Reshaping a minibinder for a bacterial methyltransferase

The target is a bacterial class I SAM-dependent methyltransferase.

Target sequence: MNVAYDQYYQTENYFGEPYPELIQFMQDHPEKGKVLDLGCGQGRDAIALARLGYVVTGIDNSKVGIDQMLEISRAEKLKLEGQVGDIYSFDGFNEFDIILLDSMFHFAKEDREKEIGFLKKIVANIKKGGILICCMQDAEDKVKTFKETIDTEVNPILLVDKAFPYLFEDSESGQQFAIDYRMMVLKI

Starting binder: NKSSSDTRREFKKAFREFRRLLREHKRIQERELSEDSEEELVEVSQELKKAFRNLLKLYPEGNGSDPEITELFIDAFLEFNRVIR

Modelled complex:
Amino acid sequence: MNVAYDQYYQTENYFGEPYPELIQFMQDHPEKGKVLDLGCGQGRDAIALARLGYVVTGIDNSKVGIDQMLEISRAEKLKLEGQVGDIYSFDGFNEFDIILLDSMFHFAKEDREKEIGFLKKIVANIKKGGILICCMQDAEDKVKTFKETIDTEVNPILLVDKAFPYLFEDSESGQQFAIDYRMMVLKI
Amino acid sequence: NKSSSDTRREFKKAFREFRRLLREHKRIQERELSEDSEEELVEVSQELKKAFRNLLKLYPEGNGSDPEITELFIDAFLEFNRVIR
């Protein structure tokens, strides 16, 4: 039944705007290279980064999300492509200058081992000198898990480590809340 | 209005329903992508969205007096954001 699906995905900004902190870093970064948006959804971040001049690839399990992102890409003539697929099976990490991990890692009990393993795979296969950007909940145990997983594999250079509020408003009810978030930018 | 223990119980019931739908969404998404899987995914996604909105309705508006409820809500949002984004 496609009507319910269309109604759901017609709200372009349901999860809000890209974080100002992410946009500021990407605007200030001197080389507008190739970015992988891993788990891109409808392309909130990917579209914004392509508008800044990056060459962006988004990968997500959602065909409808990818299709909506690509409609915008086509309309605006962005250098933005999308792949529908299982993100855990992706293995093209070494093609990208920047890998974006926005809300990819929560380290919840059920997924912790899988997420740690996947993060290790990303770190092992990102190109030398590549940049990893992680936006996640600013929870001490989760941030520690993220950093320790990476430090086990490499000696990264921490370029940015910044806390910020992730502001959400439900469009139908108008109800609002904020979650403590953190952006960590690492040069591998 | 309702007592805090009643509201708390209703939230936990809604949270269990949200978690049930989240697991169902994950199971469907892990199968091979197909036209039939897309239809199932749409239906479960709409149910999941309704379940999240029920949690939001039951969540104390920034009063933050119950750390357990706050943690459950944040976990639900983070999973919802990852799955539906």

All structures and binding effects here are computed, and none has been tested experimentally.

Problem: How does binder change L56Y compare with the template, our best design so far?

Solution: It probably underperforms. In helix 2, tyrosine keeps leucine's packing against target D170, Q175 and F177 and adds a hydrogen bond. But binder F52 and F77 lose touch with target F177, which may outweigh that gain.

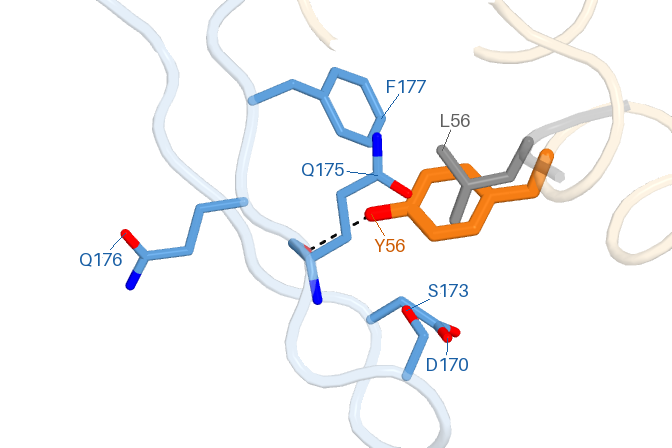
L56Y beside target D170, Q175 and F177, with the old side chain gray, the new orange and target residues blue. In every panel, a dashed line is a polar contact in that particular model; the discussion ignores those that don't recur across predictions.

Problem: Does K57Y/L78I/R85Y push affinity up or down?

Solution: Far down, by prediction. At the binder's tail, Y85 forfeits arginine's salt bridge to target D45 and hydrogen bonds to the G39 and D102 backbones. Binder I78 also loses target Q137 and Y181, so the blame may be shared.

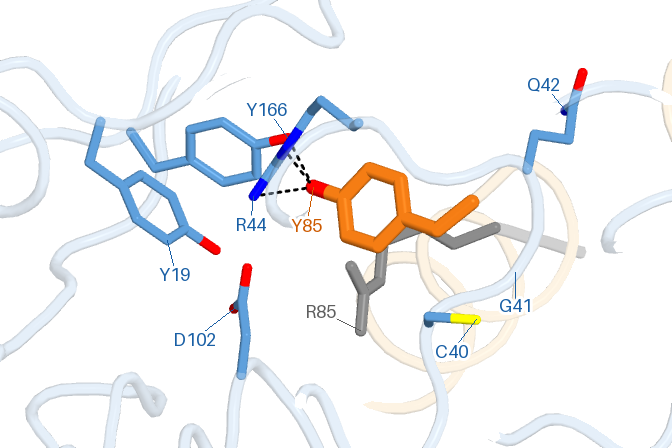
R85Y among target G41, Q42, R44 and D102.

Problem: If you tried N81H, what would you anticipate?

Solution: A predicted improvement. This helix 3 position keeps its contact with target F15 and hydrogen bond to S103, and now reaches Y166. Histidine's polar ring plausibly suits a site mixing aromatic and polar groups. This variant becomes the template.

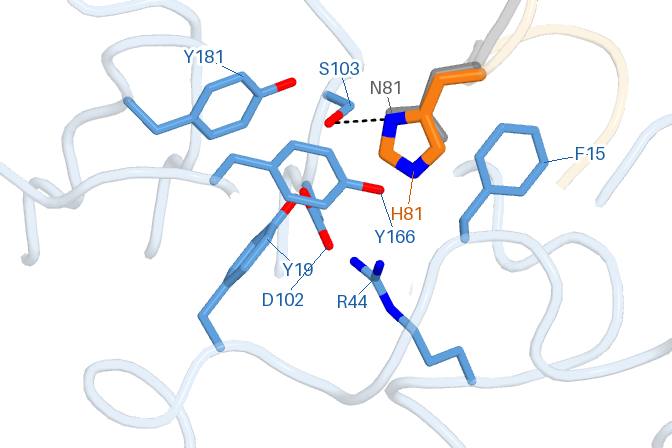
N81H with target F15, S103 and Y166.

Problem: Does L41E make this a better binder?

Solution: No, it is modeled as about equal. Leucine has no lasting contact, whereas glutamate hydrogen-bonds to target S62 and rests against V64. Contacts lost farther along helix 2, at binder F52 and L56, may offset this. The template stays.

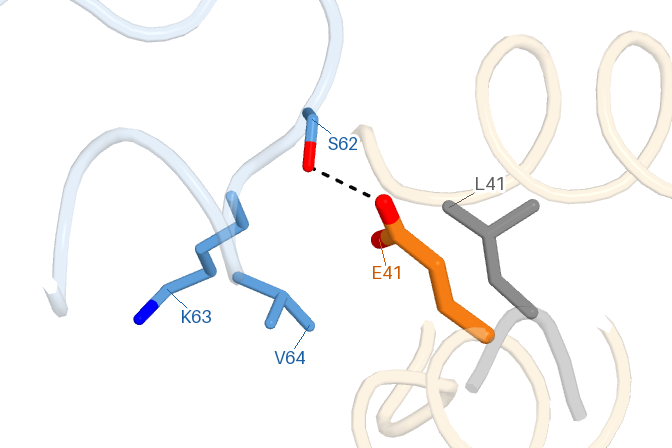
L41E next to target S62, K63 and V64.

Problem: Should I be worried or hopeful about E79G?

Solution: Binding is predicted to worsen. Glycine removes a negative charge near target D111, which ought to help, so that contact cannot explain the result. Its flexibility may destabilize helix 3.

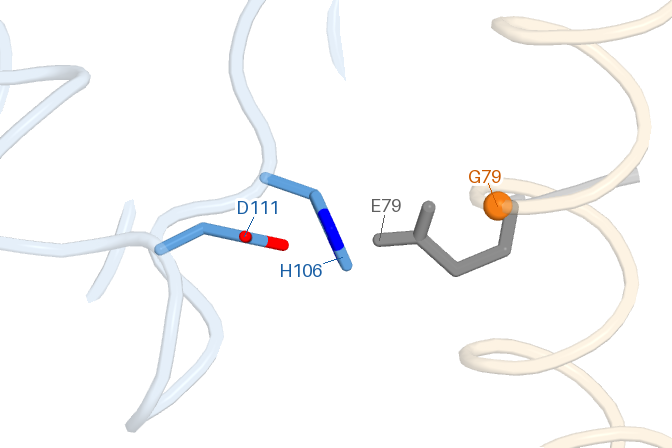
E79G near target H106 and D111.

Problem: What's R82V likely to do to binding?

Solution: Diminish it, the prediction says. From helix 3, arginine forms salt bridges with target D111 and E115, lies against H106 and hydrogen-bonds to the M104 backbone. Short, uncharged valine gives all this up and merely grazes target S103.

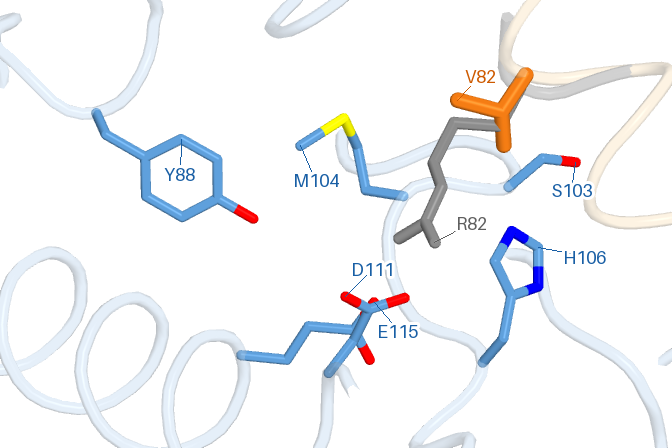
R82V with target M104, H106, D111 and E115.

Problem: How does E38H/R53Q/F77Y/E79L measure up to the template?

Solution: It probably falls far short. Binder Q53 replaces salt bridges to target D170 and E172 with hydrogen bonds, Y77 gains a bond to target Y166 but loses F177, and H38 leaves target K63. Binder L79's new packing against target H106 apparently cannot compensate.

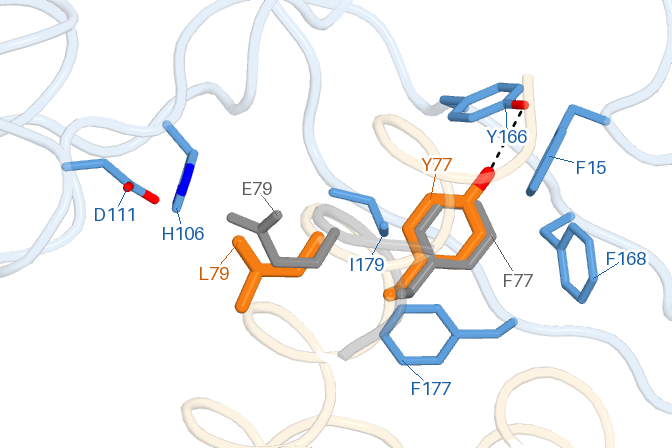
F77Y/E79L amid target H106, Y166, F168 and F177.

Problem: In your opinion, does F77H raise or lower affinity?

Solution: It lowers predicted affinity sharply. Phenylalanine on helix 3 nestles among target F15, Y166, F168, F177 and I179. Histidine picks up target Y14 but loses Y166 and F177, suggesting that this hydrophobic patch prefers a larger, nonpolar ring.

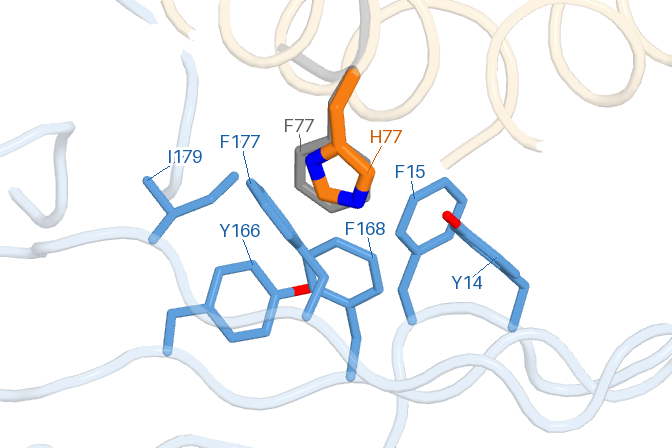
F77H surrounded by target F15, Y166, F168, F177 and I179.

Problem: What would you expect from F52Y/R82S/R85H?

Solution: A steep computed decline. Binder S82 drops the salt bridges to target D111 and E115, H85 trades target G39 and D102 for partners including Q42 and D60, and Y52 leaves target F177. The whole binder shifts, further obscuring each change's role.

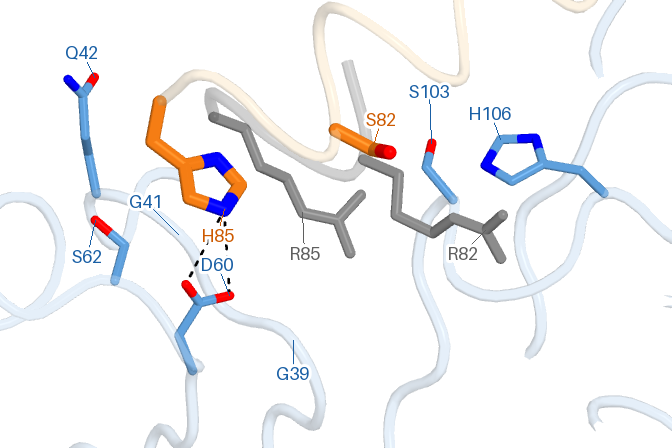
R82S/R85H near target G41, Q42, D60 and H106.

Problem: Is Q29T/L41E/I84L a better binder?

Solution: Yes, by prediction. Binder T29, in helix 1, keeps target N61 and adds S62. Binder E41 again engages target S62 and V64, while L84 retains target F15. Since L41E alone is about neutral, the gain presumably needs one or both companions. All three enter the template.

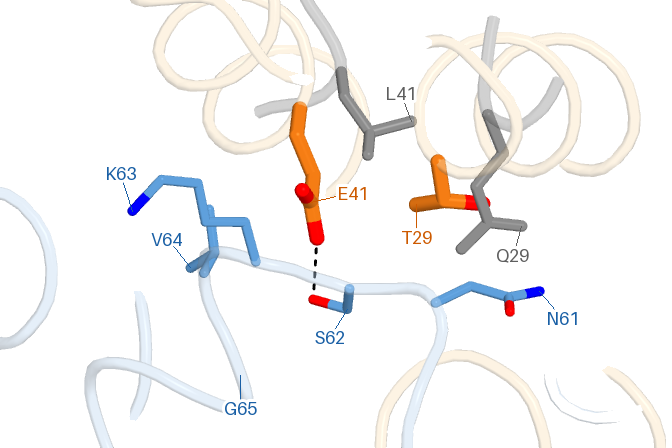
Q29T/L41E alongside target N61, S62 and V64.

Problem: Is F80M/H81Y/R82Q cause for hope or concern?

Solution: Concern, as modeled binding weakens. Binder M80 loses the target rings Y14 and F168, Y81 loses hydrogen bonds to target S103, Y166 and Y181 while gaining one to Y19, and neutral Q82 cannot form arginine's salt bridges. Any of these could contribute.

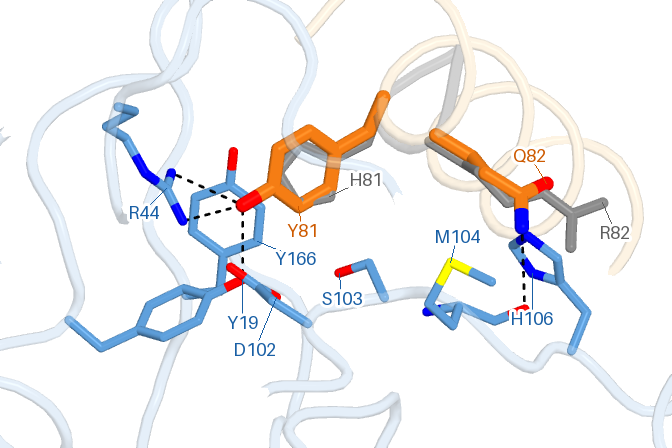
H81Y/R82Q with target Y19, R44, S103 and M104.

Problem: What is K49Q/K57R/F77L/E79D likely to do?

Solution: Greatly diminish predicted binding. Binder L77 holds target F168 and F177 but misses Y166 and I179, consistent with an underfilled patch. However, binder Q49 also leaves target Y14, and D79 loses a hydrogen bond to target H106, so no single cause is established.

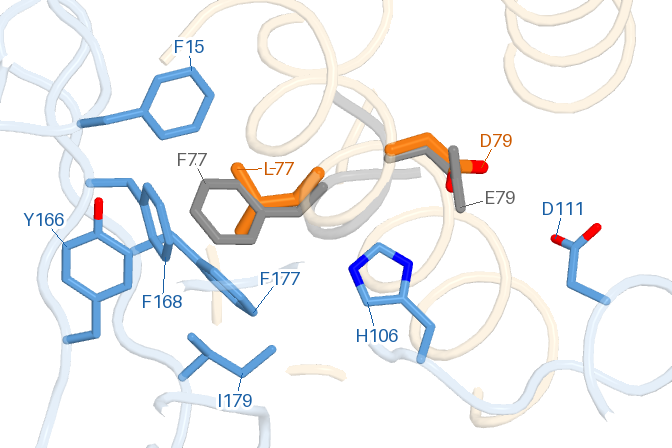
F77L/E79D beside target H106, Y166, F168 and I179.

Problem: How does K49V fare against the template?

Solution: It probably matches it. Valine gives up lysine's contact with target Y14, while binder F52 and L56, on the same helix, regain contacts. Either these balance out or the lysine matters little. The template keeps K49.

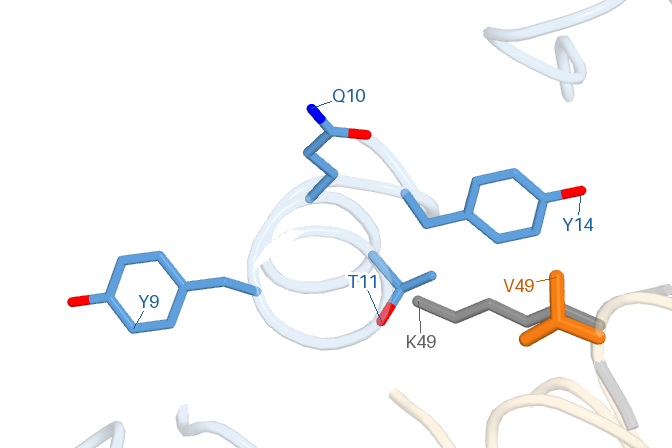
K49V near target T11 and Y14.

Problem: Which way does S45L/P60N/F80L/R85K move affinity?

Solution: Up, in the model. Two previously unengaged helix 2 positions find partners: L45 meets target Y8 and V64, and N60 hydrogen-bonds to target Q175 and Q176. Binder K85 preserves the salt bridge to target D37 and bonds to the G39 and D102 backbones, though L80 keeps only target F15. The changes join the template together, their separate effects unknown.

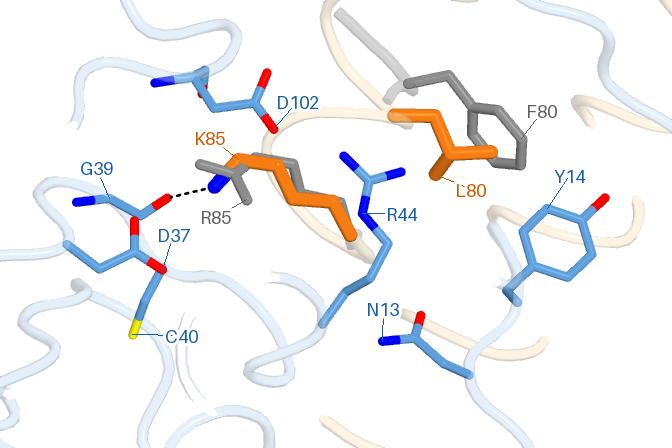
F80L/R85K with target Y14, D37, G39 and D102.

Problem: If you tried E39N/L45P/Q46R/R53L, what would follow?

Solution: A predicted decline. Binder N39, P45 and R46 lose target N2, V64 and Y8, respectively, and L53 loses the salt bridge to target D170. Proline may also distort helix 2. The template stands.

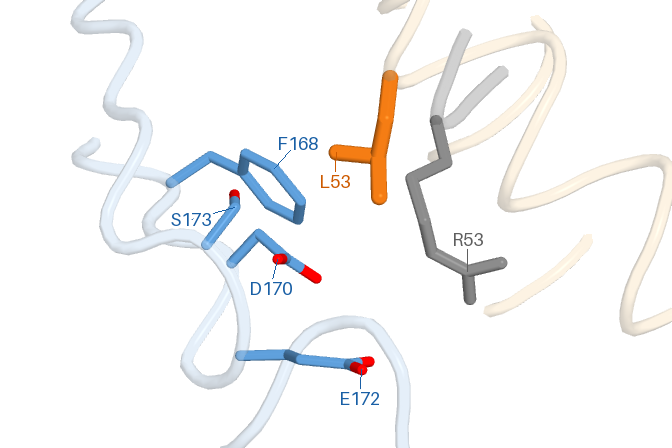
R53L beside target D170, E172 and S173.

The best design carries Q29T/L41E/S45L/P60N/F80L/N81H/I84L/R85K and is predicted to bind far better than the start, with a confidently modeled interface.

Final binder: NKSSSDTRREFKKAFREFRRLLREHKRITERELSEDSEEEEVEVLQELKKAFRNLLKLYNEGNGSDPEITELFIDAFLELHRVLK

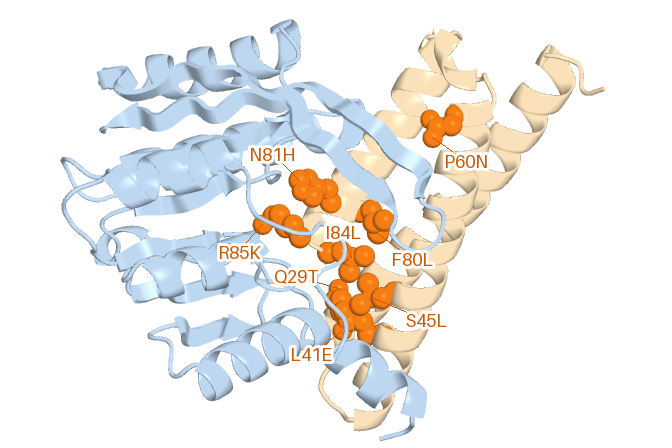
The final complex, with the target pale blue, the binder pale orange and changed side chains as orange spheres.

The predictions favor a binder anchored by helix 3 and its tail: phenylalanine at 77 for the target's hydrophobic patch, histidine at 81 for ring packing and hydrogen bonds, arginine at 82 for nearby acidic residues, and probably a positive side chain at 85. Helix 2 extends the interface, with R53 pairing with target D170. It also accommodates hydrogen-bonding residues at 41 and 60 and leucine at 45, though these show a gain only in combinations.

The same predictions argue against replacing binder F77, shortening R82, or placing tyrosine at 56, glycine at 79 or, less certainly, proline at 45.